# Design review: a minibinder against a bacterial protein-tyrosine phosphatase

Target phosphatase: MVKKILFVCLGNICRSPAAEGIFNHKIKERDLEKFFVVDSAGTGSWHVGNLPDKRMRATALSRGIELTSRSRQIEENDLYEFDQILVMDKDNLDAVKSLTKDQNNPVNSKIKLILSYSKNFQLDEVPDPYYGGQNGFDKVIDLLDDAMDGLIDSLTN

Starting minibinder, 93 residues: GLADVDIANIDVDFMDVDEKKAENAKNELRKRKDTPDEALDFLDSLSDDDSVAEVIAKFKDLLVALKNLPKVSKMIEYYLFDYVIYQLKRRRR

A model of the two together, with the target as the first chain:
């Protein structure tokens, strides 16, 4: 049985491509590739078609992770196609839940904050690194790397 | 958010912002009803003759002004950032 995982942020050029890349890297290391389909998407559309941000690509590459996704906007059908939808912050959460007209729609139970799987950090949200700061991209990857271990453990135990 | 950016320390040559993105950002900022007057004043204040230091100083004044306003939409923040990044890129000599 293949589990389908979707990572979501605002622009799909920084946080969610990094999450997708980290997930792929870790399932490859664990020989679990055949059990998962992973993708990423954005709640906004102004970066659609673009590769991930050069800064995020460089930072991920320094960790041995090549990011090759192209930005796409999340669609309502994604809520039915994917088994888990992991968002970076509460604004993403609200935006994704609003894709259905019924707030009681059972598919909304699939939507969770990625840092709810954090083992070693006390943050609820992955900050948006787009506005700079030298350490912002490294911090995003550190947060996601840790939470990704927790997520994969939950999916395999 | 944008108010916390340290614009002087950003490596603008490494940013994926070109003339087309900057022109779109400027046009969208002027079209949107929710663009604060302070942001429009910033756009109007920039001259092609402004140095890098002058652009940075004007942008820092804008950031101070924005801190005193209700939350500005994330779209406006992205457009302002892309616009100023391009203005700095084209002045590098």
């Amino acid at each position: 049985m293949v589990k389908k995982i979707l990572f979501v942020c605002l622009g799909n050029i920084c946080r969610s491509p990094a999450a997708e890349g980290i997930f792929n890297h870790k399932i490859k290391e664990r020989d679990l590739e055949k059990f998962f389909v992973v993708d990423s998407a954005g709640t906004g559309s102004w970066h659609v078609g673009n590769l991930p941000d050069k800064r995020m690509r460089a930072t991920a590459l320094s960790r041995g992770i090549e990011l090759t996704s192209r930005s796409r906007q999340i669609e309502e059908n994604d809520l039915y196609e994917f088994d888990q939808i992991l968002v970076m912050d509460k604004d993403n959460l609200d935006a994704v839940k609003s894709l259905t007209k019924d707030q009681n729609n059972p598919v909304n139970s699939k939507i969770k904050l990625i840092l709810s799987y954090s083992k070693n950090f006390q943050l609820d949200e992955v900050p948006d690194p787009y506005y700079g700061g030298q350490n912002g991209f490294d911090k995003v990857i550190d947060l996601l790397d840790d939470a990704m271990d927790g997520l994969i453990d939950s999916l395999t135990n | 958010g944008l108010a916390d950016v340290d614009i002087a320390n950003i490596d603008v040559d490494f940013m994926d912002v070109d003339e087309k993105k900057a022109e779109n950002a400027k046009n969208e900022l002027r079209k949107r009803k929710d663009t604060p007057d302070e942001a429009l004043d910033f756009l109007d204040s920039l001259s092609d003759d402004d140095s890098v230091a002058e652009v940075i100083a004007k942008f820092k004044d804008l950031l101070v002004a924005l801190k005193n306003l209700p939350k500005v939409s994330k779209m406006i923040e992205y457009y302002l950032f892309d616009y100023v990044i391009y203005q700095l890129k084209r002045r590098r000599r």

The site consisted mostly of target loops, which presented Leu10, Trp46, His47, Asp128, Tyr130 and Tyr131. Target helices added the charged residues Lys54, Arg55 and Asp91. The starting binder met this surface with helix 4 and with loop residues near its N-terminus.

All structures and changes in binding described here were computed, and none was checked by experiment. Each design was built on, and compared with, the current lead, meaning the best design up to that point. Mutations always refer to the binder.

## Helix 4 and the loop beside target Arg55

The first design combined Met75→Arg + Tyr78→Arg. Met75 had rested against target Trp46, while Tyr78 had touched target Leu10, Trp46, Tyr130 and Tyr131 and hydrogen-bonded to Asp128. The pair ranked about level with the start and was not kept. Arg75 hydrogen-bonded to target Ser45, and Arg78 formed a salt bridge with target Asp128 and hydrogen bonds to His47 and Tyr131. These polar contacts may have offset the lost hydrophobic packing.

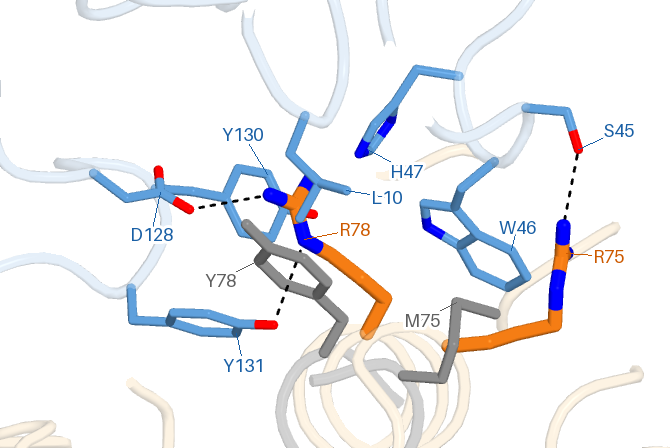
Met75→Arg + Tyr78→Arg near target Ser45, Trp46 and Asp128, with old side chains in gray, new ones in orange and target residues in blue. The close-ups each come from a single predicted structure, whose polar contacts are dashed; the discussion ignores those that don't recur across predictions.

Tyr78→Arg was then made alone, replacing the ring that lay among target Leu10, Trp46, Tyr130 and Tyr131. It was predicted to be tolerated, with no gain, so the start remained the current lead. Arginine lost the contact with Leu10 but still lay against Trp46 and Tyr130, and it made the same polar contacts as before. A long cationic side chain paired with target Asp128 could apparently stand in for the ring.

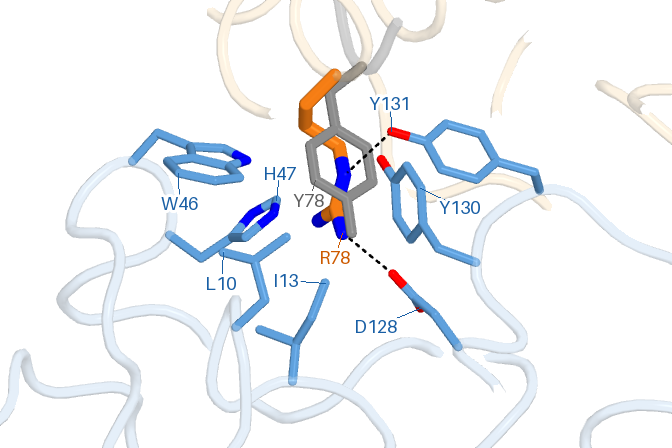
Tyr78→Arg among target Leu10, Trp46, His47, Asp128, Tyr130 and Tyr131.

Lys74→Gln + Glu77→Tyr also altered helix 4. Lys74 had touched target Leu10 and formed a salt bridge with Asp91, whereas Glu77 had only grazed target Tyr131. This design ranked far worse and could not be placed reliably on the target. Loss of the salt bridge was a plausible cause, although the bulky new tyrosine could also have been responsible.

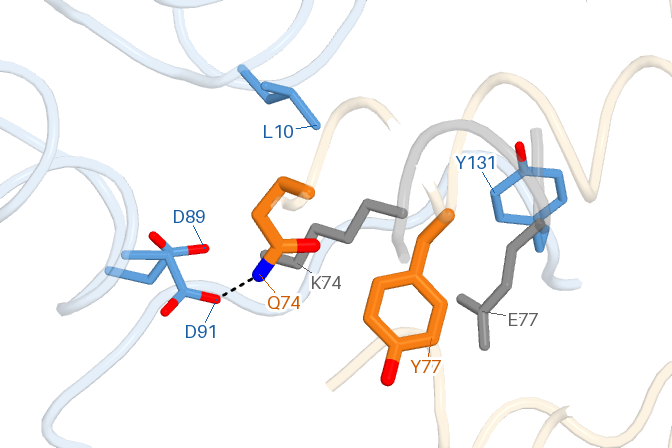
Lys74→Gln + Glu77→Tyr with target Leu10, Asp89, Asp91 and Tyr131.

Met15→Asp + Tyr78→Val changed a loop residue that had leaned on target Arg55, along with the helix 4 tyrosine that bonded to target Asp128. Predicted binding was much weaker, and the modelled arrangement was too uncertain to read. Valine was probably too short to reach the partners available to tyrosine or arginine, but its effect could not be separated from that of Asp15.

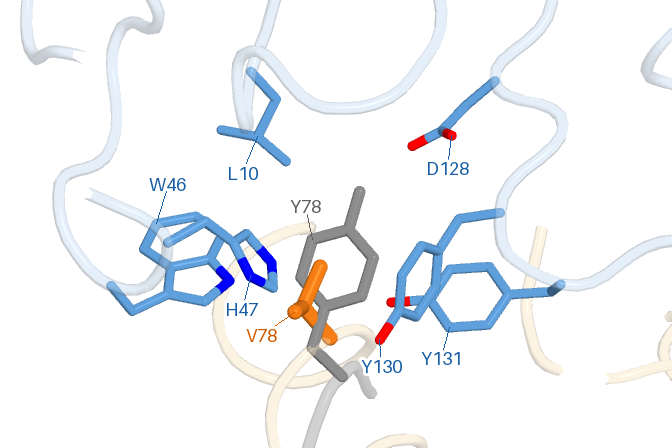
Tyr78→Val facing target Leu10, Trp46, Asp128, Tyr130 and Tyr131.

## The loop, helix 1 and the target's aromatic residues

In Met15→Tyr + Lys21→Val, the residues replaced were the methionine against target Arg55 and a helix 1 lysine that scarcely reached target Asn50. The design ranked far better and became the current lead, carrying both mutations forward. Tyr15 spanned target Arg55 and Tyr130, and Val21 settled against target His47. Binder Asp13 and Lys20 gained hydrogen bonds to target Lys54 and Val48, respectively, although binder Asp16 came near the like charge of target Asp53. The added packing at either mutated position could have explained the gain.

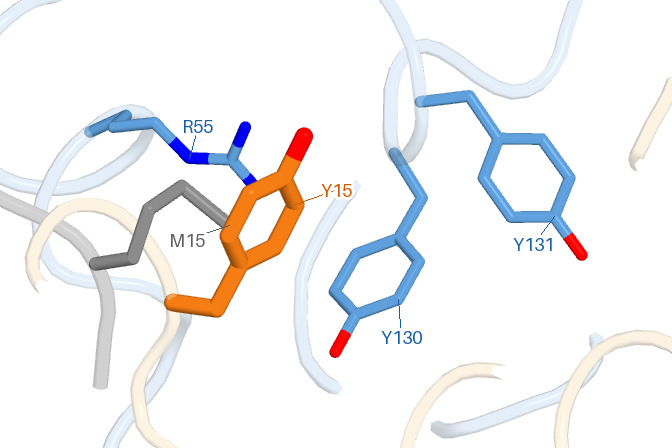
Met15→Tyr beside target Arg55, Tyr130 and Tyr131.

Tyr15→Leu put an aliphatic side chain in place of the ring touching target Arg55 and Tyr130. It ranked lower than the current lead. Leucine reached both residues, but contacts shifted elsewhere: binder Asp16 gained a salt bridge with target Arg57, while binder Lys20 and Met75 lost contacts with target Val48 and Gly44. A flat ring may have suited the arginine and tyrosine surfaces better than a branched chain.

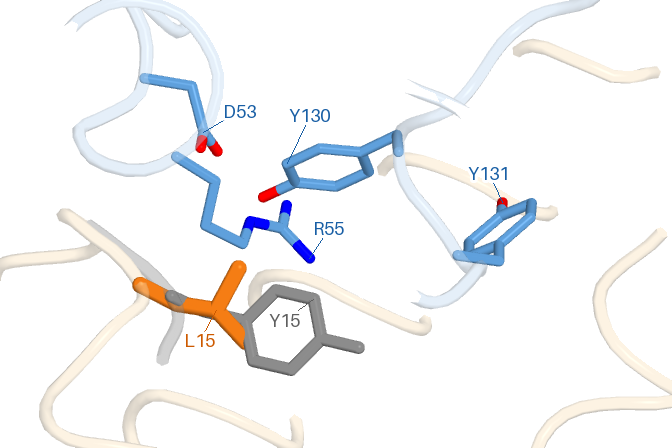
Tyr15→Leu with target Asp53, Arg55, Tyr130 and Tyr131.

Ala25→Met enlarged a helix 1 residue that had made only glancing contact with target Trp46. The result was inferior by the score. Methionine did pack against the tryptophan, but binder Asp16 and Lys20 lost their hydrogen bonds to the target backbone at Lys54 and Val48. The extra bulk may have nudged helix 1 and the preceding loop out of position.

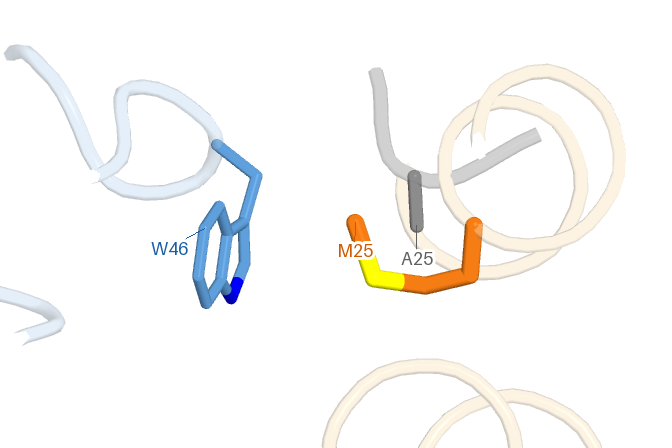
Ala25→Met next to target Trp46.

Asn24→His + Phe81→Tyr involved both helix 1 and helix 4. Asn24 had touched target Trp46 and hydrogen-bonded to its backbone, and Phe81 had lain against target Tyr130 and Tyr131. The combination was predicted to be severely damaging, and it yielded no dependable model of the complex. Either a disrupted backbone bond or a hydroxyl added to an aromatic contact might have been the cause.

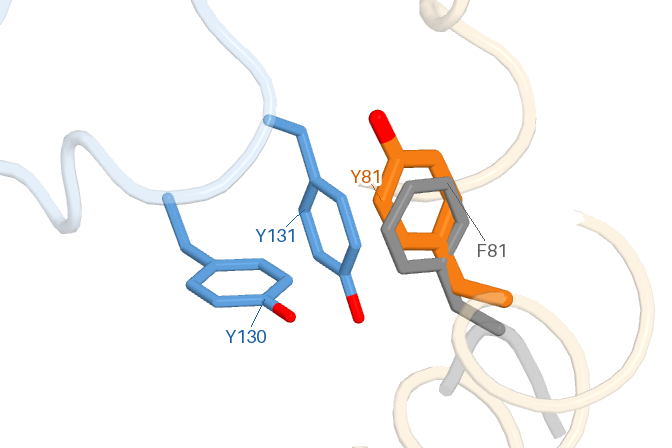
Phe81→Tyr beside target Tyr130 and Tyr131.

Val21→His exchanged the small hydrophobic side chain on target His47 for a polar ring. The design ranked far lower, with no trustworthy placement from which to read new contacts. Since lysine had also been accommodated here, length alone seemed an unlikely explanation, and the rigid imidazole may have fitted poorly beside His47.

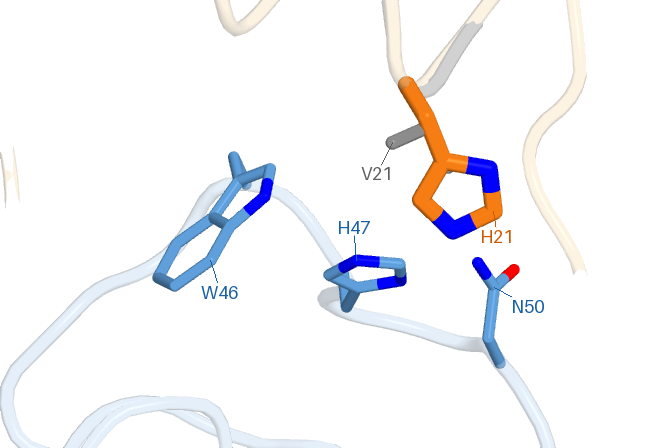
Val21→His, overlaid on the earlier design's pose, near target Trp46, His47 and Asn50.

## Helix 4 against target Trp46, Tyr130 and Tyr131

Met75→Leu altered a residue that, in the current lead, touched target Leu10, Gly44 and Trp46. Predicted binding was essentially unchanged, and methionine was retained. Leucine kept the contacts with Leu10 and Trp46 and gave up Gly44. Together with the earlier arginine variant, this suggested a fairly permissive position.

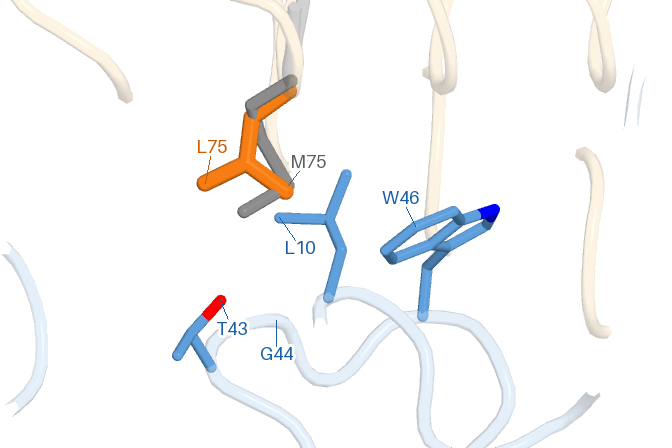
Met75→Leu among target Leu10, Thr43, Gly44 and Trp46.

Asp82→Ala removed a carboxylate from a residue that hydrogen-bonded to target Trp46, His47 and Tyr130. This mutation ranked far worse and left the binding geometry unresolved. Alanine's methyl group cannot make hydrogen bonds, so the likely cost was a polar network that tied the binder to two target loops.

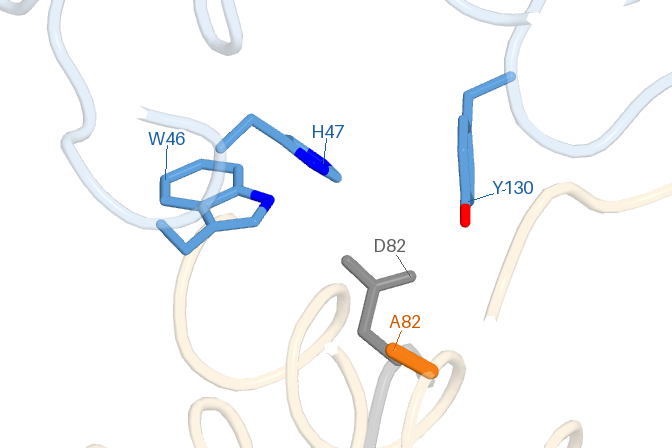
Asp82→Ala facing target Trp46, His47 and Tyr130.

Phe81→Met substituted a flexible chain for the ring lying on target Tyr130 and Tyr131. Predicted binding was far weaker. Methionine held only Tyr131, and binder Leu2 and Val5 lost their contacts with that residue, although binder Tyr15 and Tyr78 made new ones. The phenyl ring appeared both to cover the tyrosine pair and to help seat the binder's N-terminus.

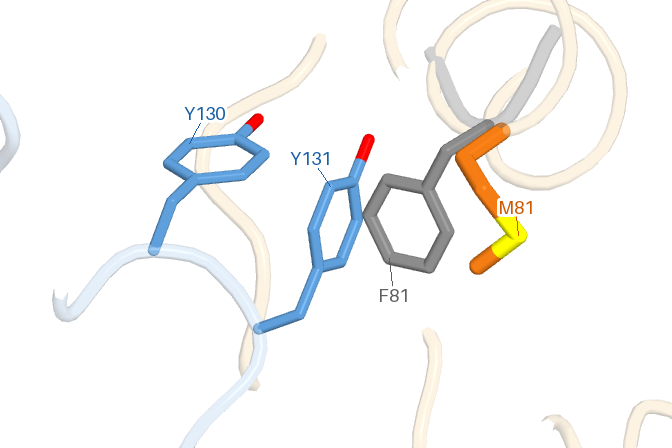
Phe81→Met with target Tyr130 and Tyr131.

## The target surface from Arg55 to Tyr131

Phe14→Asp changed a loop residue whose contact in the current lead was a backbone hydrogen bond to target Arg55. It ranked higher, and this design became the current lead. Asp14 preserved the bond and also packed against Arg55. A negative charge probably suited the basic patch of target Lys54 and Arg55, though no salt bridge was modelled for it.

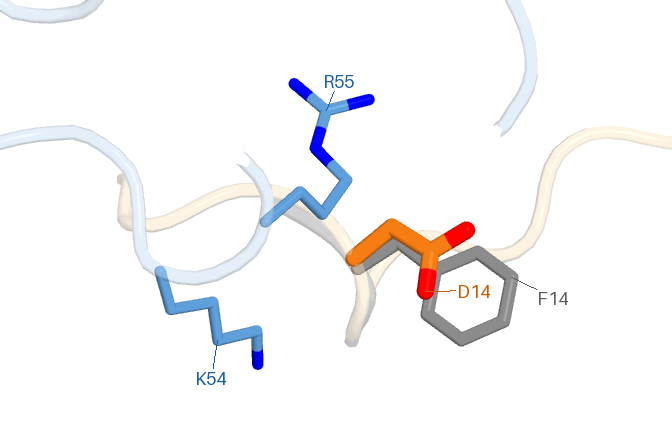
Phe14→Asp alongside target Lys54 and Arg55.

Asp82→His placed a different polar side chain where aspartate had bonded to target Trp46, His47 and Tyr130. The mutation was predicted to be damaging. Histidine kept only Tyr130 as a partner, and binder Asp14 and Asp16 lost hydrogen bonds to target Arg55 and Lys54. As with alanine, the result pointed to a need for a compact carboxylate able to serve several partners at once.

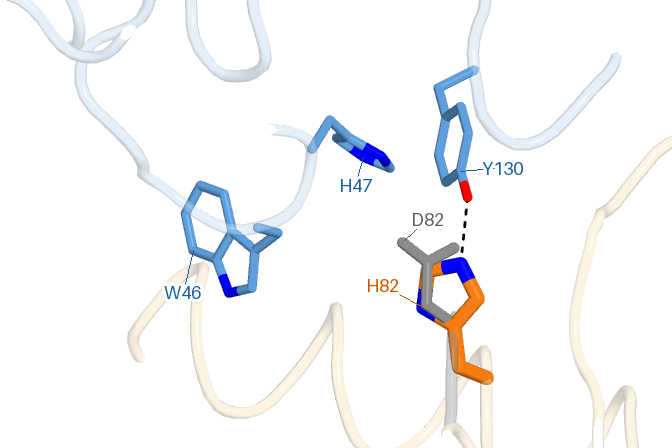
Asp82→His near target Trp46, His47 and Tyr130.

Tyr15→Phe took the hydroxyl from a residue that packed against target Arg55 and Tyr130 and hydrogen-bonded to Arg55 and the Tyr130 backbone. The two designs ranked about equally, so tyrosine stayed. Phenylalanine retained the packing without the hydrogen bonds. Set beside the leucine result, this implied that the aromatic ring mattered more than its hydroxyl.

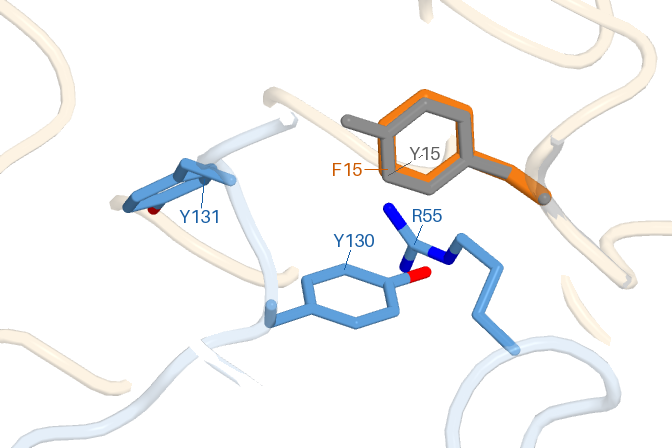
Tyr15→Phe beside target Arg55, Tyr130 and Tyr131.

Val5→Lys + Phe81→Tyr replaced two residues that touched target Tyr131, with Phe81 also reaching Tyr130. The design was far inferior by the score. Lys5 stayed against Tyr131 and bonded to its backbone, but neither binder Tyr81 nor Tyr78 now packed against target Tyr130. Both designs containing Tyr81 had fared badly, which cast suspicion on the hydroxyl, but it was never tested alone.

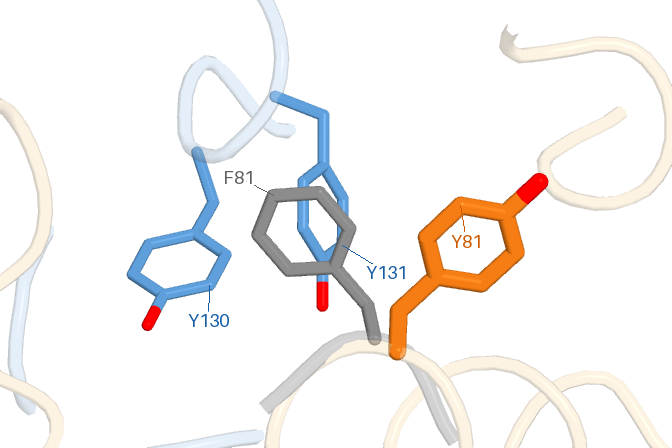
Phe81→Tyr shown with target Tyr130 and Tyr131.

## Binder position 79 and target Trp46

Tyr79→Met exchanged a helix 4 ring that rested on target Trp46 for a slimmer side chain. It was predicted to be advantageous and was carried into the current lead. Met79 still touched Trp46, now joined by binder Ala25. Binder Met75 reached target Thr43 and binder Tyr15 bonded to the backbone of target Tyr131, while binder Asn24 lost its bond to the Trp46 backbone. The flexible chain may have let helices 1 and 4 close more snugly around the tryptophan.

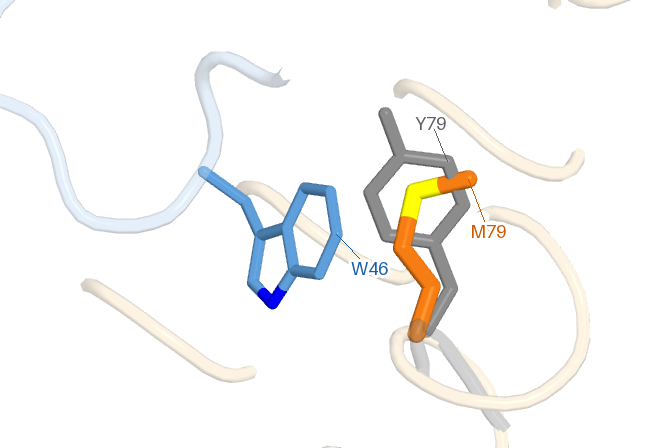
Tyr79→Met against target Trp46.

Met79→Trp put a large bicyclic ring where methionine had met target Trp46. The design ranked worse and was set aside. Trp79 made that contact too, but binder Asn24 and Ala25 no longer packed against Trp46, nor binder Lys74 against target Asp91. Crowding was the likely reason, consistent with methionine also outranking tyrosine here.

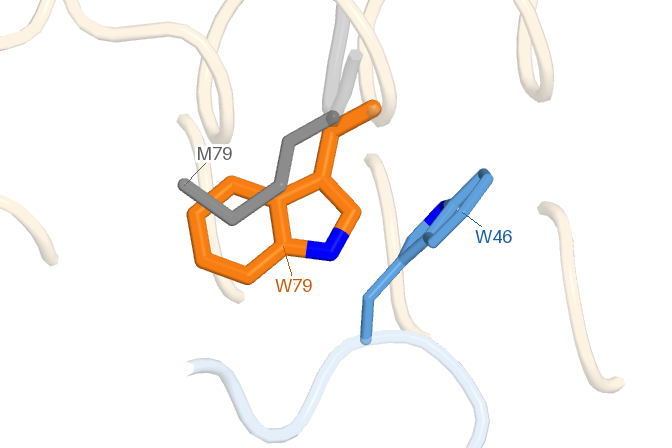
Met79→Trp against target Trp46.

## The interface as a whole

The best design carried Phe14→Asp + Met15→Tyr + Lys21→Val + Tyr79→Met. It ranked far better than the start, and its interface was predicted with confidence.

Final sequence: GLADVDIANIDVDDYDVDEKVAENAKNELRKRKDTPDEALDFLDSLSDDDSVAEVIAKFKDLLVALKNLPKVSKMIEYMLFDYVIYQLKRRRR

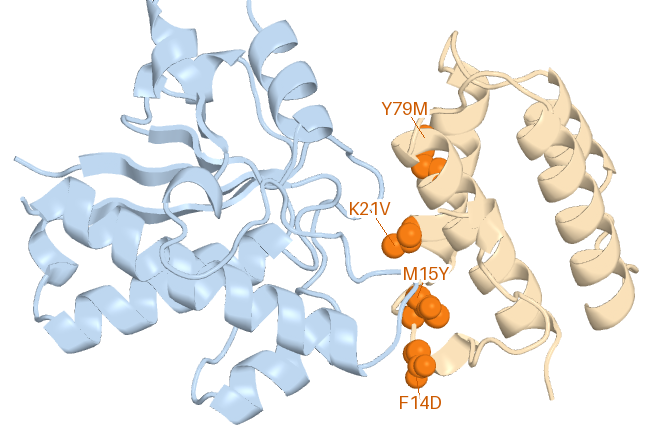
The final complex, with the target in pale blue, the binder in pale orange and side chains that differ from the start as orange spheres.

The predictions favored a binder whose helix 4 engaged target Trp46, Tyr130 and Tyr131, with a phenyl ring at position 81, an aspartate at 82 and a flexible hydrophobic chain at 79. Position 78 accepted tyrosine or arginine, both able to pack and to reach target Asp128, and position 75 was forgiving. Outside that helix, the preferred binder had an aromatic ring at 15 between target Arg55 and Tyr130, and an acidic residue at 14. It also had valine at 21 against target His47 and lysine at 74 opposite target Asp91, although Val21 was introduced, and Lys74 removed, only alongside another mutation.

The same predictions argued against methionine at binder positions 25 or 81, leucine at 15, histidine at 21, tryptophan at 79, and alanine or histidine at 82. Tyrosine at 81 and valine at 78 were suspect on the evidence of paired mutations only. Around target Trp46, a close fit shared among several modest side chains ranked above added bulk at positions 25 or 79.